# Mutating a nanobody against a PD(D/E)XK endonuclease domain

The target is a PD(D/E)XK endonuclease domain-containing protein from a Flammeovirgaceae bacterium.

Target sequence: MTTIRKGRIGELEVTQDLLKKGWNVYSPVVDDHGIDLVAEKGNITHHIQVKTKRPSKGKTSIEVVIRIPSKADYLAVPLAMHKCVCYIPVDVSVESFKNKKSIALAFKKSKNGQVVDRNWYEDYLELPE

Starting nanobody, numbered sequentially along the chain: DVQLQESGGGLVQAGGSLRLSCAASGSISRFHSSGWWRQAPGKEREFVARIFKSGRTYLADSVKGRFTISIDSAENTLALQMNRLKPEDTAVYYCFAQLARRYWGQGTQVTVSS

Backbone model:
Amino acid sequence: MTTIRKGRIGELEVTQDLLKKGWNVYSPVVDDHGIDLVAEKGNITHHIQVKTKRPSKGKTSIEVVIRIPSKADYLAVPLAMHKCVCYIPVDVSVESFKNKKSIALAFKKSKNGQVVDRNWYEDYLELPE
Amino acid sequence: DVQLQESGGGLVQAGGSLRLSCAASGSISRFHSSGWWRQAPGKEREFVARIFKSGRTYLADSVKGRFTISIDSAENTLALQMNRLKPEDTAVYYCFAQLARRYWGQGTQVTVSS
């Protein structure tokens, strides 16, 4: 499967999730730099970049790199294994991770038993209304 | 936009306690996370504590066991309970809230005298 097809599949997964949650969803007419979808509900609009990540079986987290500056408000990360989409604010703190703008999105405890006190995927399942 | 206002700062002797509050415009329950950073004179801002919408908390190692972060839904405020304060806790404390952007309060001074 090509990178272009994987990206489109990810956008469709995010679109489906947003439609189920009552958002209007729009796509750019021109391939825009960093905006894949626009979600709208009432007077609220969010610009979304889709990040398609496929973690290996057994992984406890994924790293999502946030390129700054960004035109997006949120990164949408489909997690097929959890049958959900995470919506990560682009302006997210990096106090626990690195000087780079990146976030580790956790979905299992680490093998060494450490408490993962970073960003759990369950905390990012909805766009703000 | 989100407006945040801290209160509860002041002067306290070492070993004492303070409770900081942060009032938010709009419902605090809508934030992905909220929390506190602090900045001592001449130093870079440092992370203190964060609470997620789920109630999950994260504290910096330097304050674990002494500070507690919480949300009071009835009062629509974020709180930081600071116990067993040390002079090195002296700083301006800033609350923050995370939506698409991170919003910051104006800061409140905490001074711990020996």
């Amino acid at each position: 499967m090509t990178t272009i097809r994987k990206g489109r599949i990810g956008e469709l997964e995010v679109t489906q999730d947003l439609l189920k949650k009552g958002w209007n969803v729009y796509s750019p007419v021109v391939d825009d730099h960093g905006i894949d979808l626009v979600a709208e509900k009432g007077n609220i609009t969010h610009h979304i970049q889709v990040k398609t990540k496929r973690p290996s079986k057994g992984k406890t987290s994924i790293e999502v790199v946030i390129r700054i500056p960004s035109k997006a408000d949120y990164l949408a990360v489909p997690l097929a294994m959890h049958k959900c989409v995470c919506y990560i604010p682009v302006d997210v703190s990096v106090e626990s991770f690195k000087n780079k703008k990146s976030i580790a999105l956790a979905f299992k405890k680490s093998k060494n038993g450490q408490v993962v006190d970073r960003n759990w995927y369950e905390d990012y399942l909805e766009l703000p209304e | 936009d989100v407006q945040l206002q801290e209160s509860g700062g002041g002067l306290v002797q070492a070993g004492g306690s303070l409770r900081l509050s942060c009032a938010a415009s709009g419902s605090i329950s809508r934030f992905h996370s909220s929390g506190w950073w602090r900045q001592a004179p001449g130093k870079e801002r440092e992370f203190v504590a964060r609470i997620f919408k789920s109630g999950r908390t994260y504290l910096a190692d330097s304050v674990k066991g002494r500070f507690t972060i919480s949300i009071d839904s009835a009062e629509n405020t974020l709180a930081l309970q600071m116990n067993r304060l040390k002079p090195e806790d002296t700083a301006v404390y800033y609350c923050f809230a995370q939506l698409a952007r991170r919003y910051w309060g104006q800061g409140t001074q905490v001074t711990v005298s020996s």

Nothing here is measured; every structure and effect on binding is a computed prediction.

1. Is the mutation R102N positive, negative or null for affinity? Null, by prediction. This CDR3 residue gives up a salt bridge to target E95 and packing on S93, but adds a hydrogen bond and packing at target D91. The exchange seems even, and the starting nanobody remains the working design.

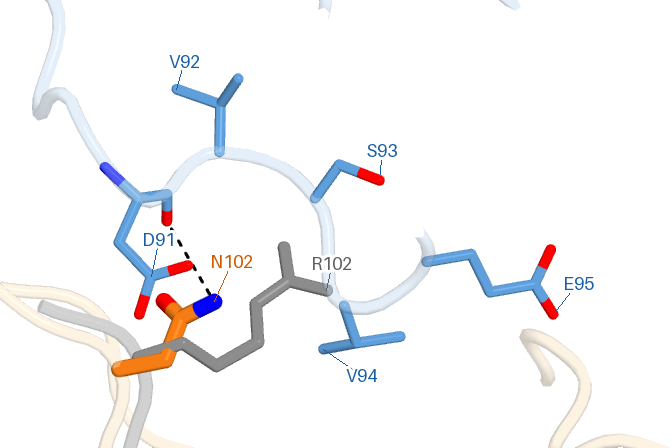
R102N beside target D91, S93 and E95, with the old side chain gray, the new one orange and target residues blue. Throughout, dashed lines are the polar contacts of just the one model drawn; only those that persist from model to model count as bonds in the text.

2. Tighter or looser binding after L99I? Far looser, as modelled. The CDR3 leucine rests against target P128, while the isoleucine variant finds no reliable placement. Branching nearer the backbone may spoil the fit, though no contacts confirm this. Leucine stays.

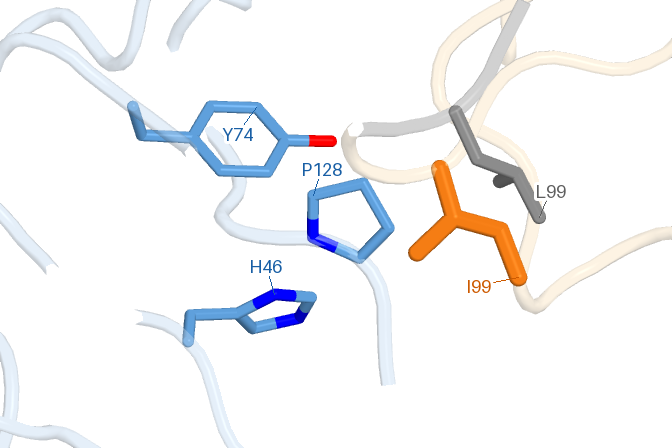
L99I near target H46, Y74 and P128.

3. Would A100E be a step backward? No, the prediction is more like standing still. Glutamate keeps this CDR3 position's contacts with target Y74, but loses packing on D73 and a backbone hydrogen bond with D91. New packing by binder Q98 and R101 may compensate. Alanine is kept.

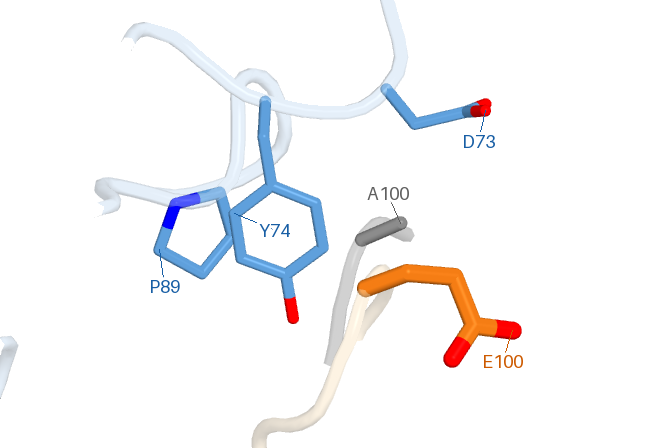
A100E with target D73, Y74 and P89.

4. Is the S54A variant worse at binding than the working design? No, they are predicted to be comparable. The CDR2 serine hydrogen-bonds to target D123, which alanine only grazes, so that bond appears dispensable here. The mutation is not carried forward.

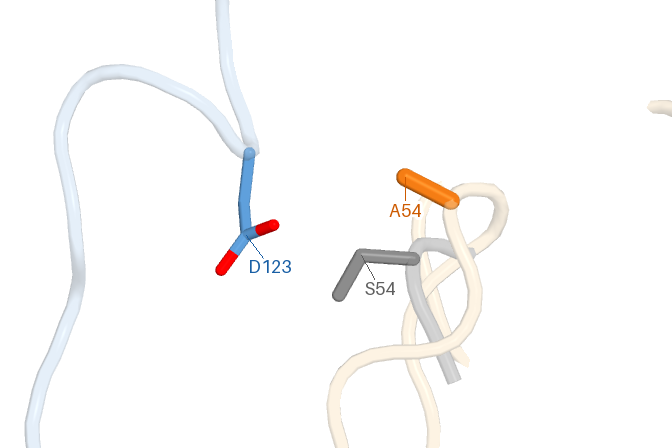
S54A beside target D123.

5. What happens to binding with H32N? It is predicted to go up. The CDR1 histidine hydrogen-bonds to target Y74 and lies against Y74, P89, Y124 and P128. Asparagine keeps the packing on target Y124 and bonds to the D123 backbone as the binder shifts. A smaller residue may let the whole interface settle better. N32 joins the working design.

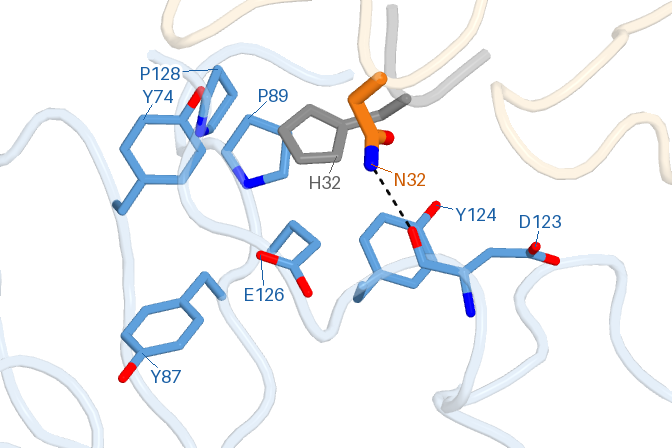
H32N among target Y74, P89, D123, Y124 and P128.

6. Does Y58K reduce binding? Yes, predicted binding falls. The CDR2 tyrosine leans on target D117 and R118, whereas lysine forms a salt bridge with target E95. The pose shifts, binder N32 loses its new footing, and binder R50 loses a hydrogen bond to the target's R118 backbone. The charge pair apparently cannot repay these losses, and tyrosine stays.

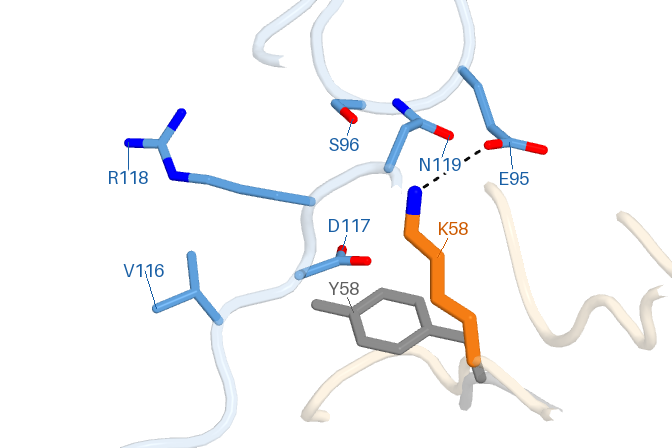
Y58K with target E95, D117 and R118.

7. How would you rate Y58E for affinity: positive, negative or null? Strongly negative, by prediction. No dependable complex emerges, so the mutation is dropped. Glutamate may be repelled by target D117, but since either charge fares badly here, losing the ring's packing is a plausible shared cause.

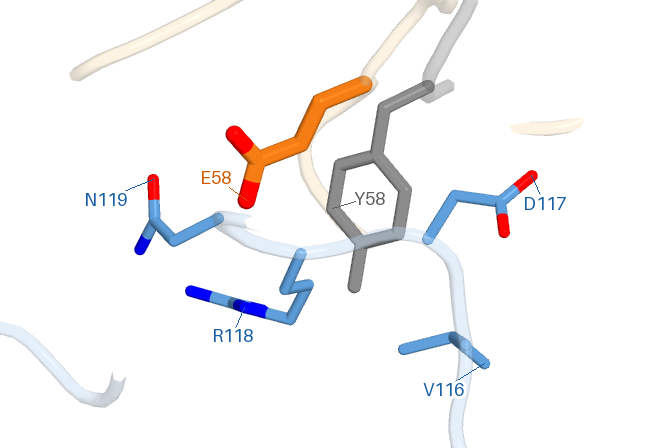
Y58E near target D117, R118 and N119.

8. Is binding tighter or looser after R102A? Tighter, as computed. By this round the CDR3 arginine touches target V92 and no longer pairs with E95. Alanine preserves the backbone hydrogen bond to target D91. Meanwhile, binder R50 regains a salt bridge with target E95, and binder framework residue W37 meets target E95 and bonds to the V94 backbone. Removing bulk may let the framework approach. A102 is carried forward.

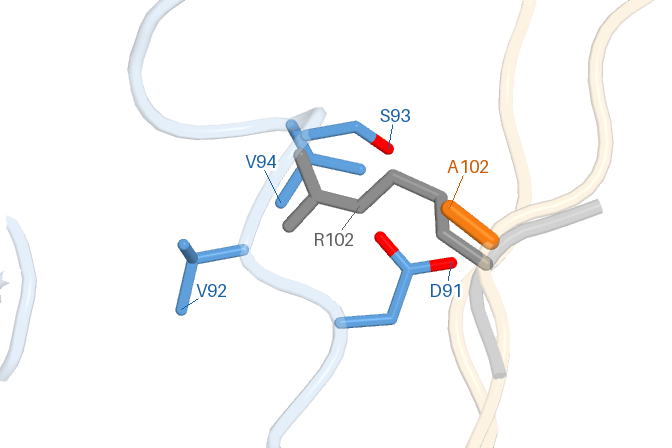
R102A alongside target D91, V92, S93 and V94.

9. Would R56L set this binder back? Yes, predicted binding worsens sharply. The CDR2 arginine lies against target W120 and forms salt bridges with E122 and D123. Leucine, shorter and uncharged, merely brushes target D123, suggesting that this acidic patch calls for reach and positive charge. Arginine stays.

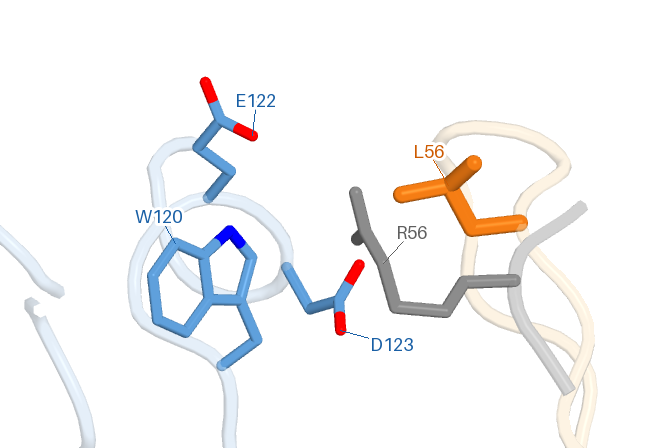
R56L with target W120, E122 and D123.

10. Does the R56F variant bind worse than the working design? Yes, it is predicted to be far worse. Phenylalanine loses the salt bridges and only skims target K109 and D123. Binder Y58 picks up hydrogen bonds to those residues, but this seems a poor substitute for arginine's charge. R56 is retained.

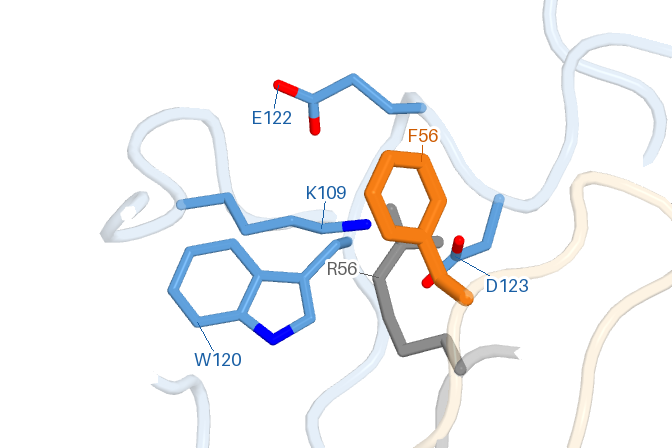
R56F near target K109, W120, E122 and D123.

11. What becomes of binding with F52W? It is expected to stay put. The CDR2 phenylalanine sits against target D123 and Y124; tryptophan still covers D123 and hydrogen-bonds to Y124 instead. Either aromatic seems acceptable, and the working design keeps phenylalanine.

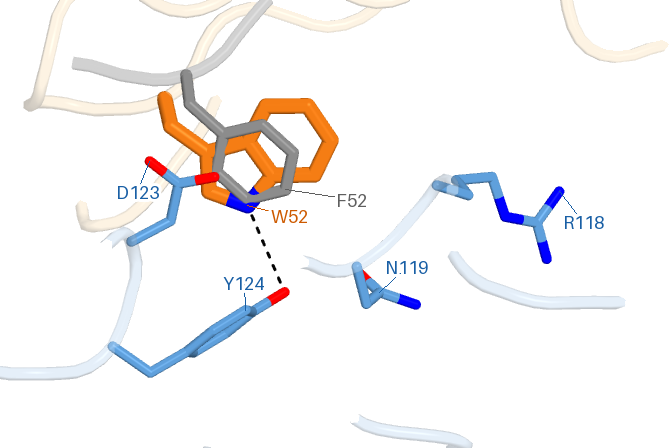
F52W beside target D123 and Y124.

12. Does N32W reduce binding? Yes, the model predicts a reduction. The CDR1 asparagine now hardly reaches target D123 and Y124, while tryptophan presses on target P89, Y124 and P128. However, binder R50 loses its hydrogen bond to target Y124, so the added bulk may disturb the fit nearby. Asparagine stays.

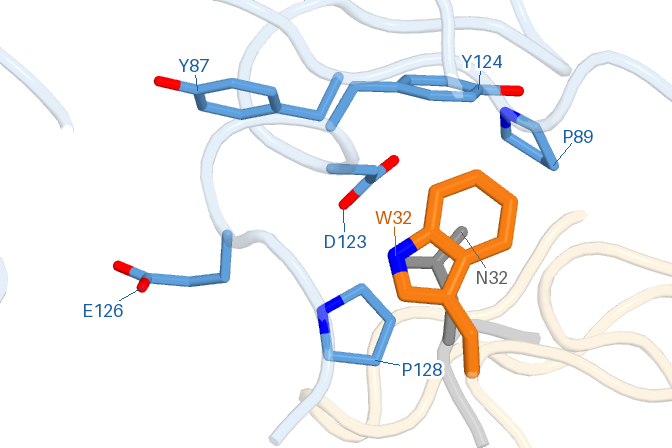
N32W among target P89, D123, Y124 and P128.

13. Is S54G positive, negative or null for affinity? Negative, as modelled. Glycine loses the hydrogen bond to target D123 and makes no lasting contact. Since alanine loses that bond harmlessly in round 4, albeit in the starting design, extra flexibility in CDR2 may be the better explanation. Serine is kept.

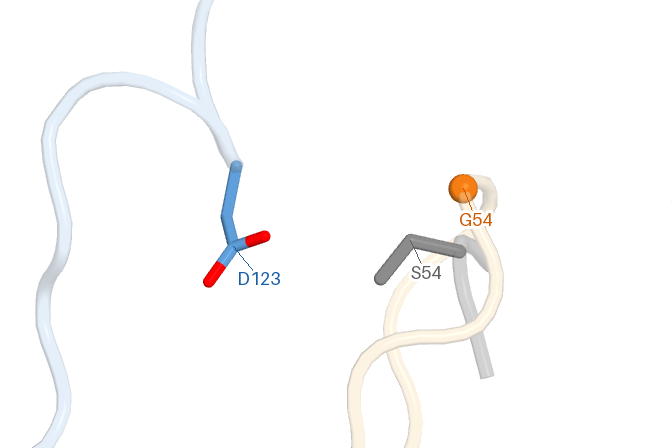
S54G next to target D123.

14. Tighter or looser binding with S54E? Much looser, by prediction, with no trustworthy pose. Replacing serine with a longer, negative side chain beside target D123 plausibly brings crowding and repulsion. The working design is unchanged.

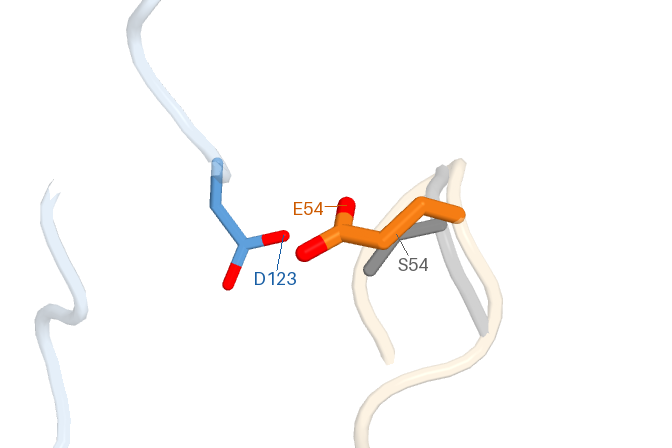
S54E beside target D123, with the variant laid onto the earlier design's pose.

15. Would N32Y be a step backward? Yes, computed binding worsens. Where asparagine makes only glancing contact, tyrosine nestles against target Y74, P89, Y124, E126 and P128 and hydrogen-bonds to the Y87 and E126 backbones. Binder W37 loses its packing on target V94. The contacts alone hardly explain the result, although histidine and tryptophan also trail asparagine, which stays.

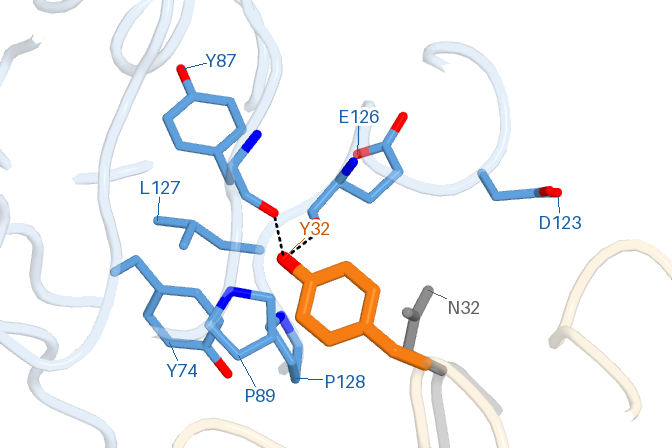
N32Y among target Y74, Y87, P89, E126 and P128.

16. Is the R101F variant a worse binder than the working design? Yes, far worse in the prediction. The CDR3 arginine scarcely meets target D91, whereas phenylalanine contacts target I66, F97, K100 and S102 in a different pose. An exposed hydrophobic ring may favor a poorer arrangement. The mutation is set aside.

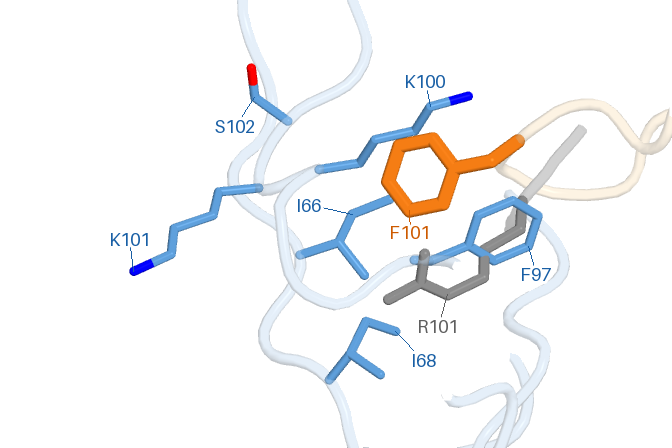
R101F near target I66, F97, K100 and S102, with the old binder laid onto the new pose.

The best design combines H32N and R102A. It is predicted to bind far better than the starting nanobody, with moderate confidence in its modelled interface.

Final sequence: DVQLQESGGGLVQAGGSLRLSCAASGSISRFNSSGWWRQAPGKEREFVARIFKSGRTYLADSVKGRFTISIDSAENTLALQMNRLKPEDTAVYYCFAQLARAYWGQGTQVTVSS

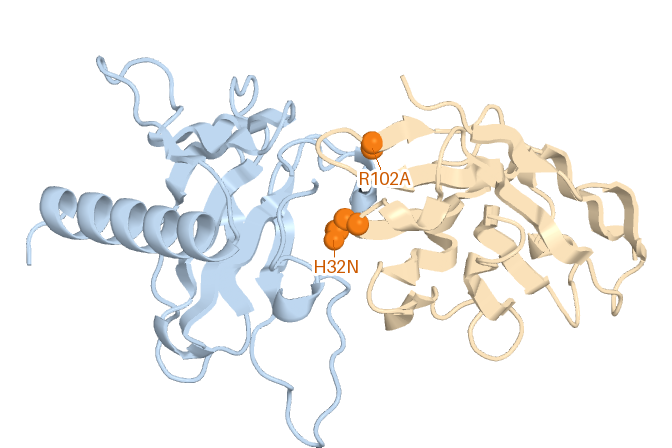
The final complex, with the target pale blue, the binder pale orange and the H32N and R102A side chains as orange spheres.

What does this target want from a binder? In CDR2, the predictions favor a long, positive side chain at 56 for target W120, E122 and D123, an aromatic at 52, tyrosine over a charged residue at 58, and serine or alanine at 54. Binder R50, never mutated here, engages target E95, N119 and Y124.

In CDR3, they favor leucine at 99 against target P128, arginine over phenylalanine at 101, and a small residue at 102, whose backbone holds target D91. Binder W37, F96 and W104, also untested, cover the hydrophobic patch around target V94 and F97.

The predictions argue against uncharged replacements for binder R56, glutamate at 54 or 58, glycine at 54 and isoleucine at 99. They also disfavor rings at binder position 32, where asparagine touches less of the target yet gives better modelled binding.